User: The target is a lipocalin-like domain-containing protein from Flavobacteriaceae, possibly a single domain of it, and the binder is a nanobody.

Target sequence: MKYTLLILLLTFTSLNTFGQDSDRTYLRHDHNYSTTYSYGITEITIHSDSTFTWKSWNVNNKKEWKTYKEYEPEISNGKITRNGEYYILTEYRNGNKTDFNWTVKFNDKRLNFYYPNKNEKLKISAKYKRI

Starting nanobody: QVQLVESGGGLVQPGGSLRLSCAASGSTDGILLMGWYRQAPGEQRESVASMSWLRTTNYADSVKGRFTISRDNAKNTVALQMNSLKPEDTAVYYCHAIIPNSFGSSEYWGQGTQVTVSS

Predicted starting complex, target first:
Amino acid sequence: MKYTLLILLLTFTSLNTFGQDSDRTYLRHDHNYSTTYSYGITEITIHSDSTFTWKSWNVNNKKEWKTYKEYEPEISNGKITRNGEYYILTEYRNGNKTDFNWTVKFNDKRLNFYYPNKNEKLKISAKYKRI
Amino acid sequence: QVQLVESGGGLVQPGGSLRLSCAASGSTDGILLMGWYRQAPGEQRESVASMSWLRTTNYADSVKGRFTISRDNAKNTVALQMNSLKPEDTAVYYCHAIIPNSFGSSEYWGQGTQVTVSS
Repeated sequence: MKYTLLILLLTFTSLNTFGQDSDRTYLRHDHNYSTTYSYGITEITIHSDSTFTWKSWNVNNKKEWKTYKEYEPEISNGKITRNGEYYILTEYRNGNKTDFNWTVKFNDKRLNFYYPNKNEKLKISAKYKRI
Repeated sequence: QVQLVESGGGLVQPGGSLRLSCAASGSTDGILLMGWYRQAPGEQRESVASMSWLRTTNYADSVKGRFTISRDNAKNTVALQMNSLKPEDTAVYYCHAIIPNSFGSSEYWGQGTQVTVSS
């Protein structure tokens, strides 16, 4: 009977599109000068179901940065799509996409952001390390 | 220290036209998205029109065919041509931009410019 082979093919397609079995979390921390000074910490988690979670903390100074998990983060979530050699992280809020999207590349060690220069060529920017 | 400065608001009769302009200044490496939001009294701020660095545009359904967004990447400016204006277009219009930063990107807002459509 040929039906058993079809069932096995359907179950095999449950592997995620990134070739990973579990979540991968990438960390960056740096000085934040957006309004008043703080020291920022951001975690980006790539999930196997082509979604992401973005967590942000701010602490008073660099010396305190390792205590960040004692505090509640600001949390954003969204979906991941592919665009050529890049991935696009698109924020969703209450089921609706927002204006926020990010162009990234990621592997088992790094997640890096890319944005255009004035010639519309993508250049690497924020660099995140896997933890 | 990015600043967004709007201009071009004012009072206009129904059926009239206005052109809003917004200039981004300060340390900008490239602007990922520029656009316009509006807020009428007692209402939530709503998106009106936006254009990405890839020139993808989005419009609110209520303004399609009447409003046109344009962008000059060399000058970091965005404009909104508003034609066939209606009283329900009355609002404070805010310039909005998404700009790269040390962690990814952040959003910035202008101070707003009043558009009033009335007889």

Where do they meet?

Advisor: The site lies mostly on the target's strands, including R28 to N32, W102, Y115, P116, E120 and L122, with D99 and F100 in a loop. All structures and outcomes here come from comparing computed models, not from measurement. Numbering runs sequentially along each chain, without an antibody scheme.

User: With the starting nanobody as the baseline, what does L54R+S105G do?

Advisor: Binder L54 in CDR2 has no steady contact, while S105 in CDR3 hydrogen-bonds to target W102. Predicted binding is about the same, so the baseline stays. R54 finds no lasting partner, and the G105 backbone bonds to target Y115, perhaps making up for the lost bond.

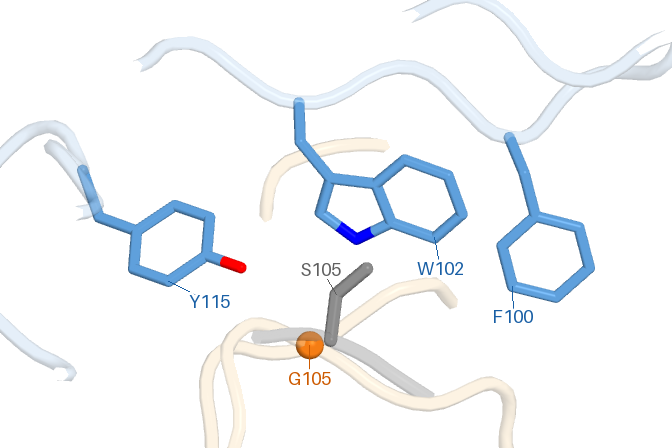
S105G beside target F100, W102 and Y115, with the old side chain in gray, the new in orange and target residues in blue. Only one of the repeated predictions is pictured each time, with dashes for its possible hydrogen bonds; some don't hold up in repeat predictions, and the text doesn't count them.

User: What about P100L+F103L?

Advisor: In CDR3, P100 rests on target Y115, while F103 lies against target R28, H29, D30, N32 and G40 and bonds through its backbone to Y128. This variant has weaker predicted binding. The leucines keep those contacts and L100 adds target S125, but the pose shifts. The binder gains contacts with target H31 and S34, while its W53 leaves target L122 and its S102 loses a bond to target R28. Proline's rigidity or phenylalanine's flat ring may help set the pose.

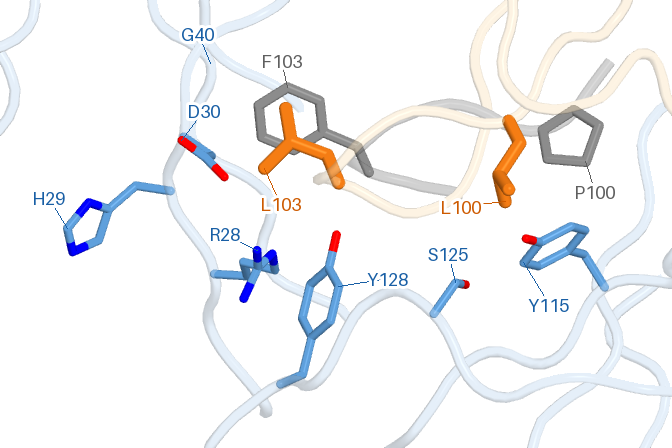
P100L+F103L with target R28, H29, D30, G40, Y115, S125 and Y128.

User: And S102Y+F103N?

Advisor: Binder S102 hydrogen-bonds to target R28 and D30, part of the patch its neighbor F103 covers. Predicted binding is far weaker. No reliable pose emerges, so I can only infer that tyrosine crowds the site or that polar asparagine replaces the ring poorly.

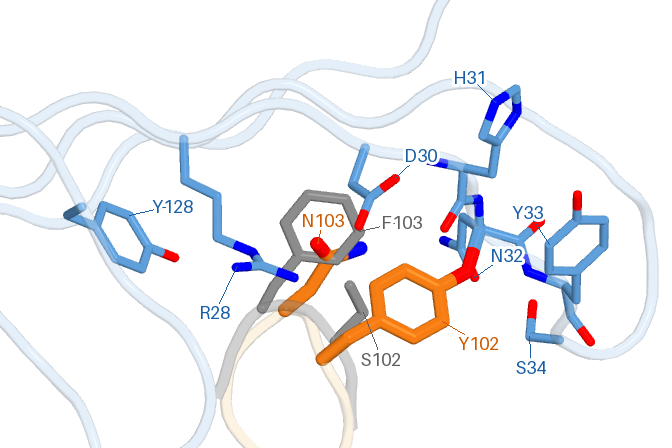
S102Y+F103N near target R28, D30, H31, N32 and Y128.

User: How does S102K fare?

Advisor: It replaces the same serine, bonded to target R28 and D30, and predicted binding comes out much weaker. The nanobody cannot be placed with confidence, leaving no contacts to explain why.

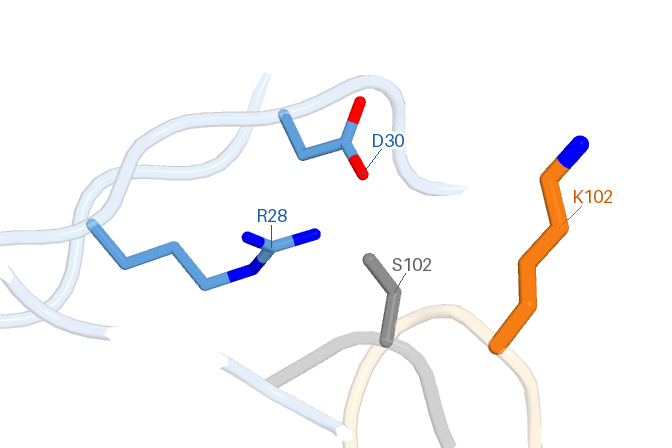
S102K overlaid on the earlier design's pose, with target R28 and D30.

User: What happens with L33N+S102K?

Advisor: Alongside that serine, this changes L33 in CDR1, which presses against target D99. Predicted binding is stronger, and the variant becomes the baseline. N33 only grazes D99. K102 keeps the backbone bond to target R28, lies against D30 in a salt bridge, and bonds to the H31 backbone. Since S102K alone fares badly, N33 makes the difference when lysine is present. Removing a greasy side chain from beside charged D99 may allow a pose in which the salt bridge forms.

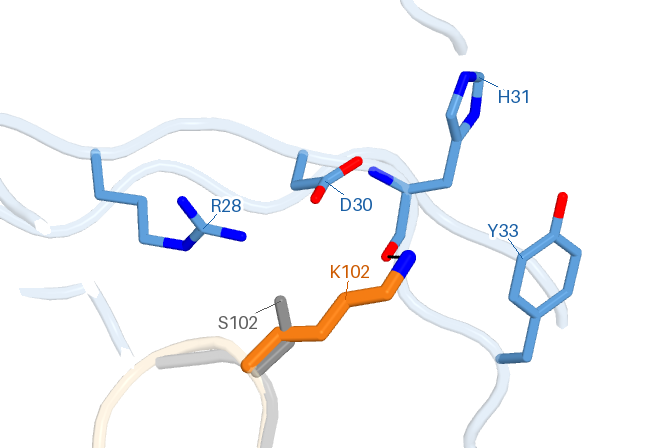
S102K with target R28, D30, H31 and Y33.

User: From there, what does W53F+K102S do?

Advisor: W53 in CDR2 covers target P116, E120 and L122, and binder K102 pairs with target D30. The result is weaker predicted binding. F53 merely brushes target P116, N117 and K118, S102 lacks the salt bridge and the H31 bond, and binder L32 slips off target P116. The smaller ring, the missing charge or both could be responsible.

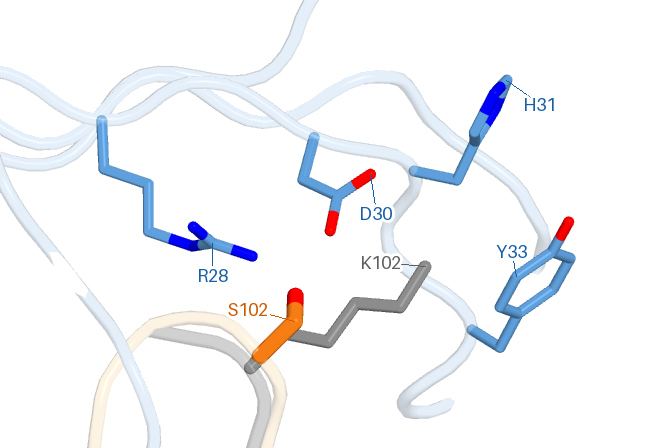
K102S with target R28, D30, H31 and Y33.

User: What about D29G+L32F?

Advisor: Both sit in CDR1, where D29 has no steady partner and L32 nestles against target Y115 and P116. Predicted binding becomes far weaker, with no trustworthy pose. Phenylalanine may be too bulky here, or glycine may loosen the loop.

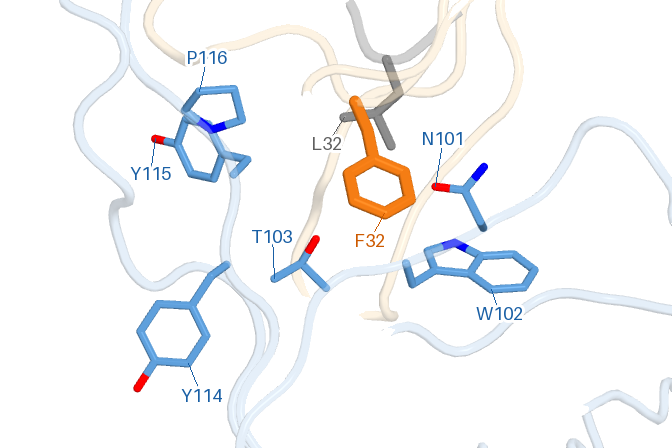
L32F among target W102, T103, Y114, Y115 and P116.

User: And R55E+I98V?

Advisor: R55 in CDR2 forms a salt bridge with target E120, and I98 in CDR3 leans on target D99 and F100. Much weaker predicted binding follows. E55 has no stable contact, V98 reaches only F100, and binder G104 loses its backbone bond to target Y115. Repulsion from E120 is plausible, though the shorter valine may contribute too.

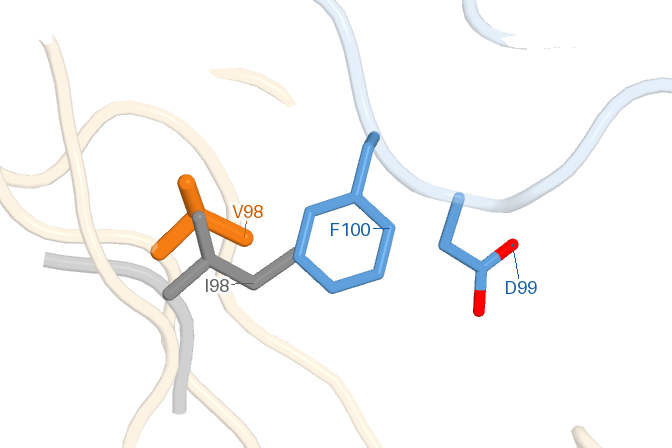
I98V with target D99 and F100.

User: What does S52D do?

Advisor: S52 in CDR2 makes no steady contact with the target. With aspartate there, predicted binding is far weaker and the pose is uncertain. Contacts don't explain this, although a new charge might disturb the loop carrying binder W53.

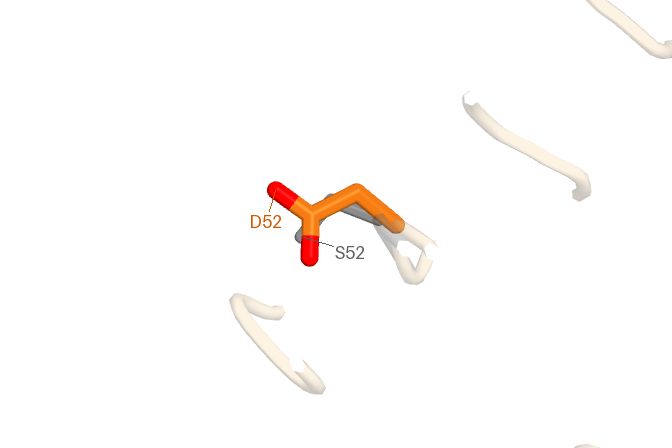
S52D overlaid on the earlier design's pose, with no target residue near enough to draw.

User: How about D29E+L54R?

Advisor: Neither D29 nor L54 of the binder consistently touches the target. The pair gives stronger predicted binding and is carried forward. E29 still has no partner, while R54 skims target N83 and L122. Such light contact explains little, and the earlier variant containing L54R made no clear difference, so this result credits neither substitution alone.

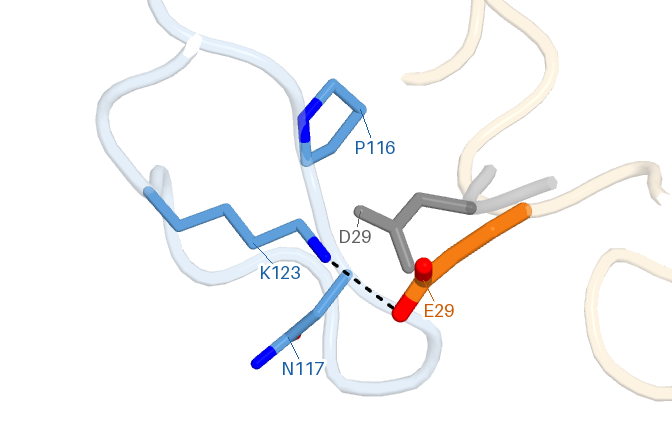
D29E with target P116, N117 and K123.

User: What happens with W53A?

Advisor: This removes the binder ring lying over target P116, E120 and L122. Predicted binding is much weaker, and no dependable pose remains. As a lone substitution, it shows that the tryptophan matters, probably because its broad face covers nonpolar surface that alanine cannot reach.

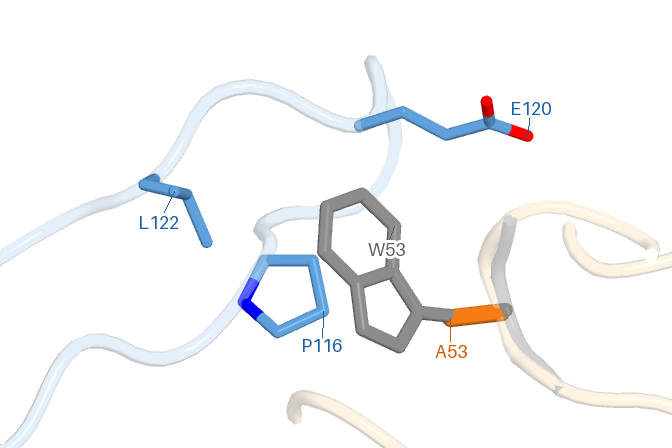
W53A overlaid on the earlier design's pose, with target P116, E120 and L122.

User: And R54L?

Advisor: Binder R54 lightly touches target N83 and L122. Restoring leucine makes predicted binding weaker, and L54 holds no steady contact. Arginine therefore helps in this baseline, perhaps because a long polar side chain suits the edge of the interface, although any benefit may depend on the surrounding substitutions.

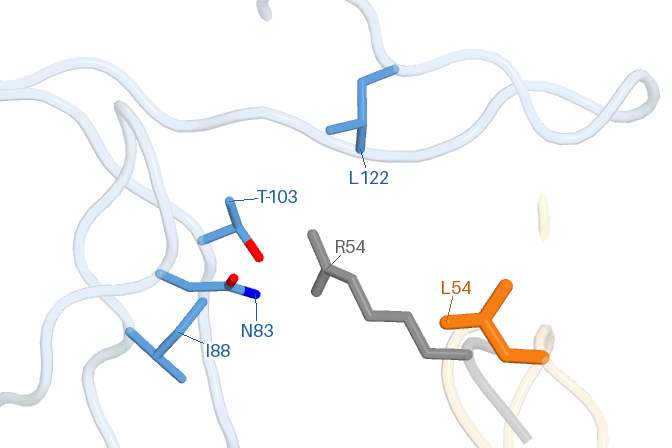
R54L with target N83, I88, T103 and L122.

User: What does I99V do?

Advisor: I99 in CDR3 has no lasting contact with the target. Predicted binding is stronger with valine, which joins the baseline. V99 has no steady partner either, so contacts offer no explanation. The smaller side chain might help the loop settle.

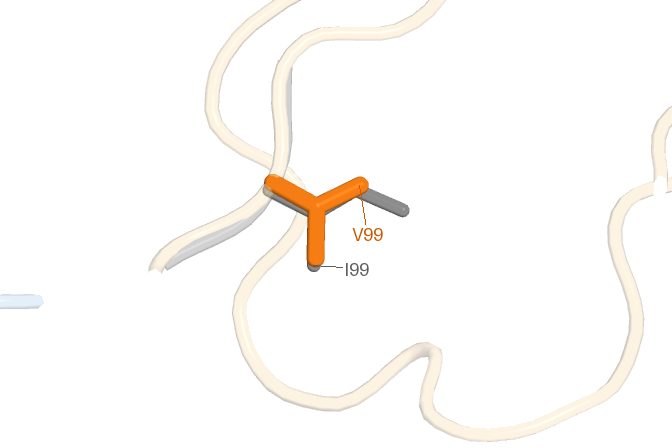
I99V, with no target residue near enough to draw.

User: How does I98A+K102S fare?

Advisor: Binder I98 touches target D99 and F100, while K102 engages target R28, D30 and H31. Here predicted binding is far weaker. A98 keeps only F100, and S102 bonds to R28 and H31 but loses D30. New contacts from binder N33, S47 and S50 to target D99 do not compensate. Reduced packing and the lost salt bridge are both likely causes, but cannot be separated.

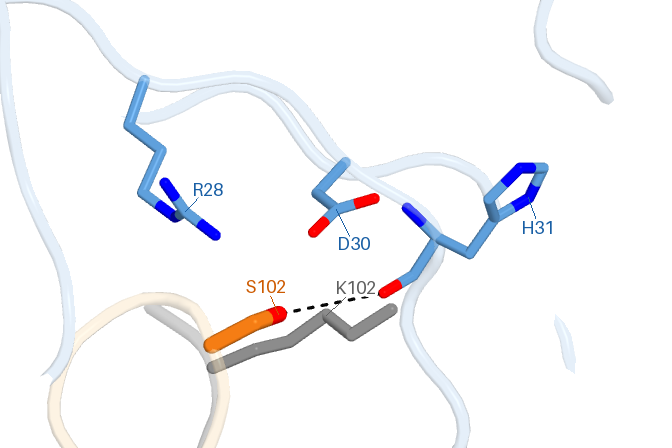
K102S with target R28, D30 and H31.

User: What about S50Y?

Advisor: In this baseline, S50 in CDR2 hydrogen-bonds to target D99. Tyrosine leaves predicted binding much weaker. Y50 presses on D99 without that bond, though binder N33 gains one to the D99 backbone. The aspartate probably prefers a small hydrogen-bond donor here to a bulky ring.

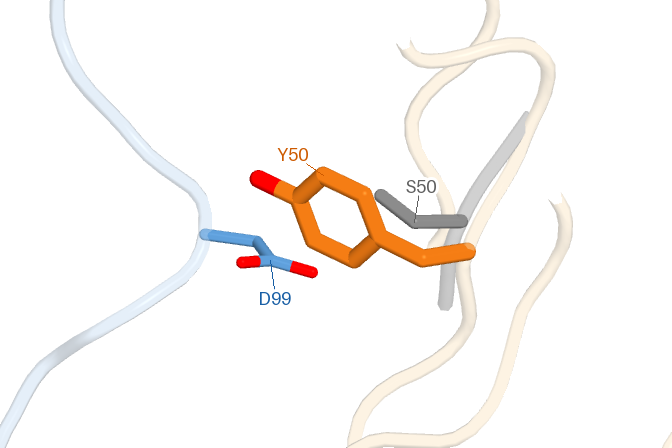
S50Y with target D99.

User: Which design comes out best overall?

Advisor: It carries D29E+L33N+L54R+I99V+S102K. Its predicted binding is far stronger than the starting nanobody's, and its interface is modelled with confidence.

Final sequence: QVQLVESGGGLVQPGGSLRLSCAASGSTEGILNMGWYRQAPGEQRESVASMSWRRTTNYADSVKGRFTISRDNAKNTVALQMNSLKPEDTAVYYCHAIVPNKFGSSEYWGQGTQVTVSS

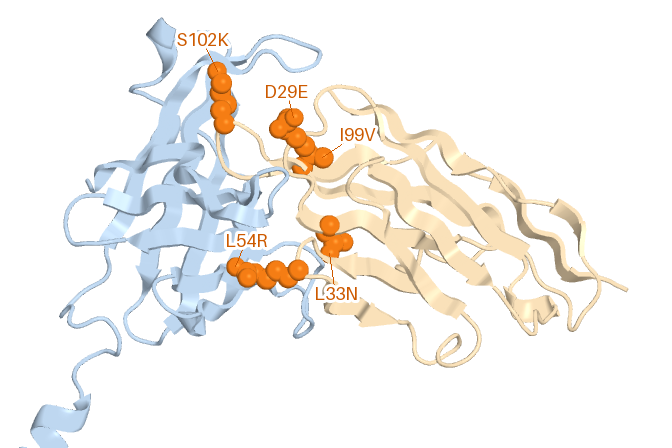
The whole final complex, with the target in pale blue, the binder in pale orange and side chains that differ from the start as orange spheres.

User: So what does this target want from a binder?

Advisor: The predictions most directly favor a broad aromatic side chain at binder position 53, over target P116, E120 and L122, and a small hydrogen-bond donor at 50, which joins framework Y37 in bonding to target D99. They favor lysine at 102 against target D30 when paired with asparagine at 33. Arginine at 54 and valine at 99 also help in this background, despite little or no contact.

The rest of the modelled interface includes binder F103 on the target strand around D30, L32 and P100 on target Y115, I98 on target D99 and F100, and positively charged R55 opposite target E120. The predictions favor keeping these nonpolar shapes and that charge, though the evidence comes only from paired substitutions.

They disfavor shrinking binder W53, a bulky ring at 50, aspartate at 52, and lysine at 102 while leucine remains at 33.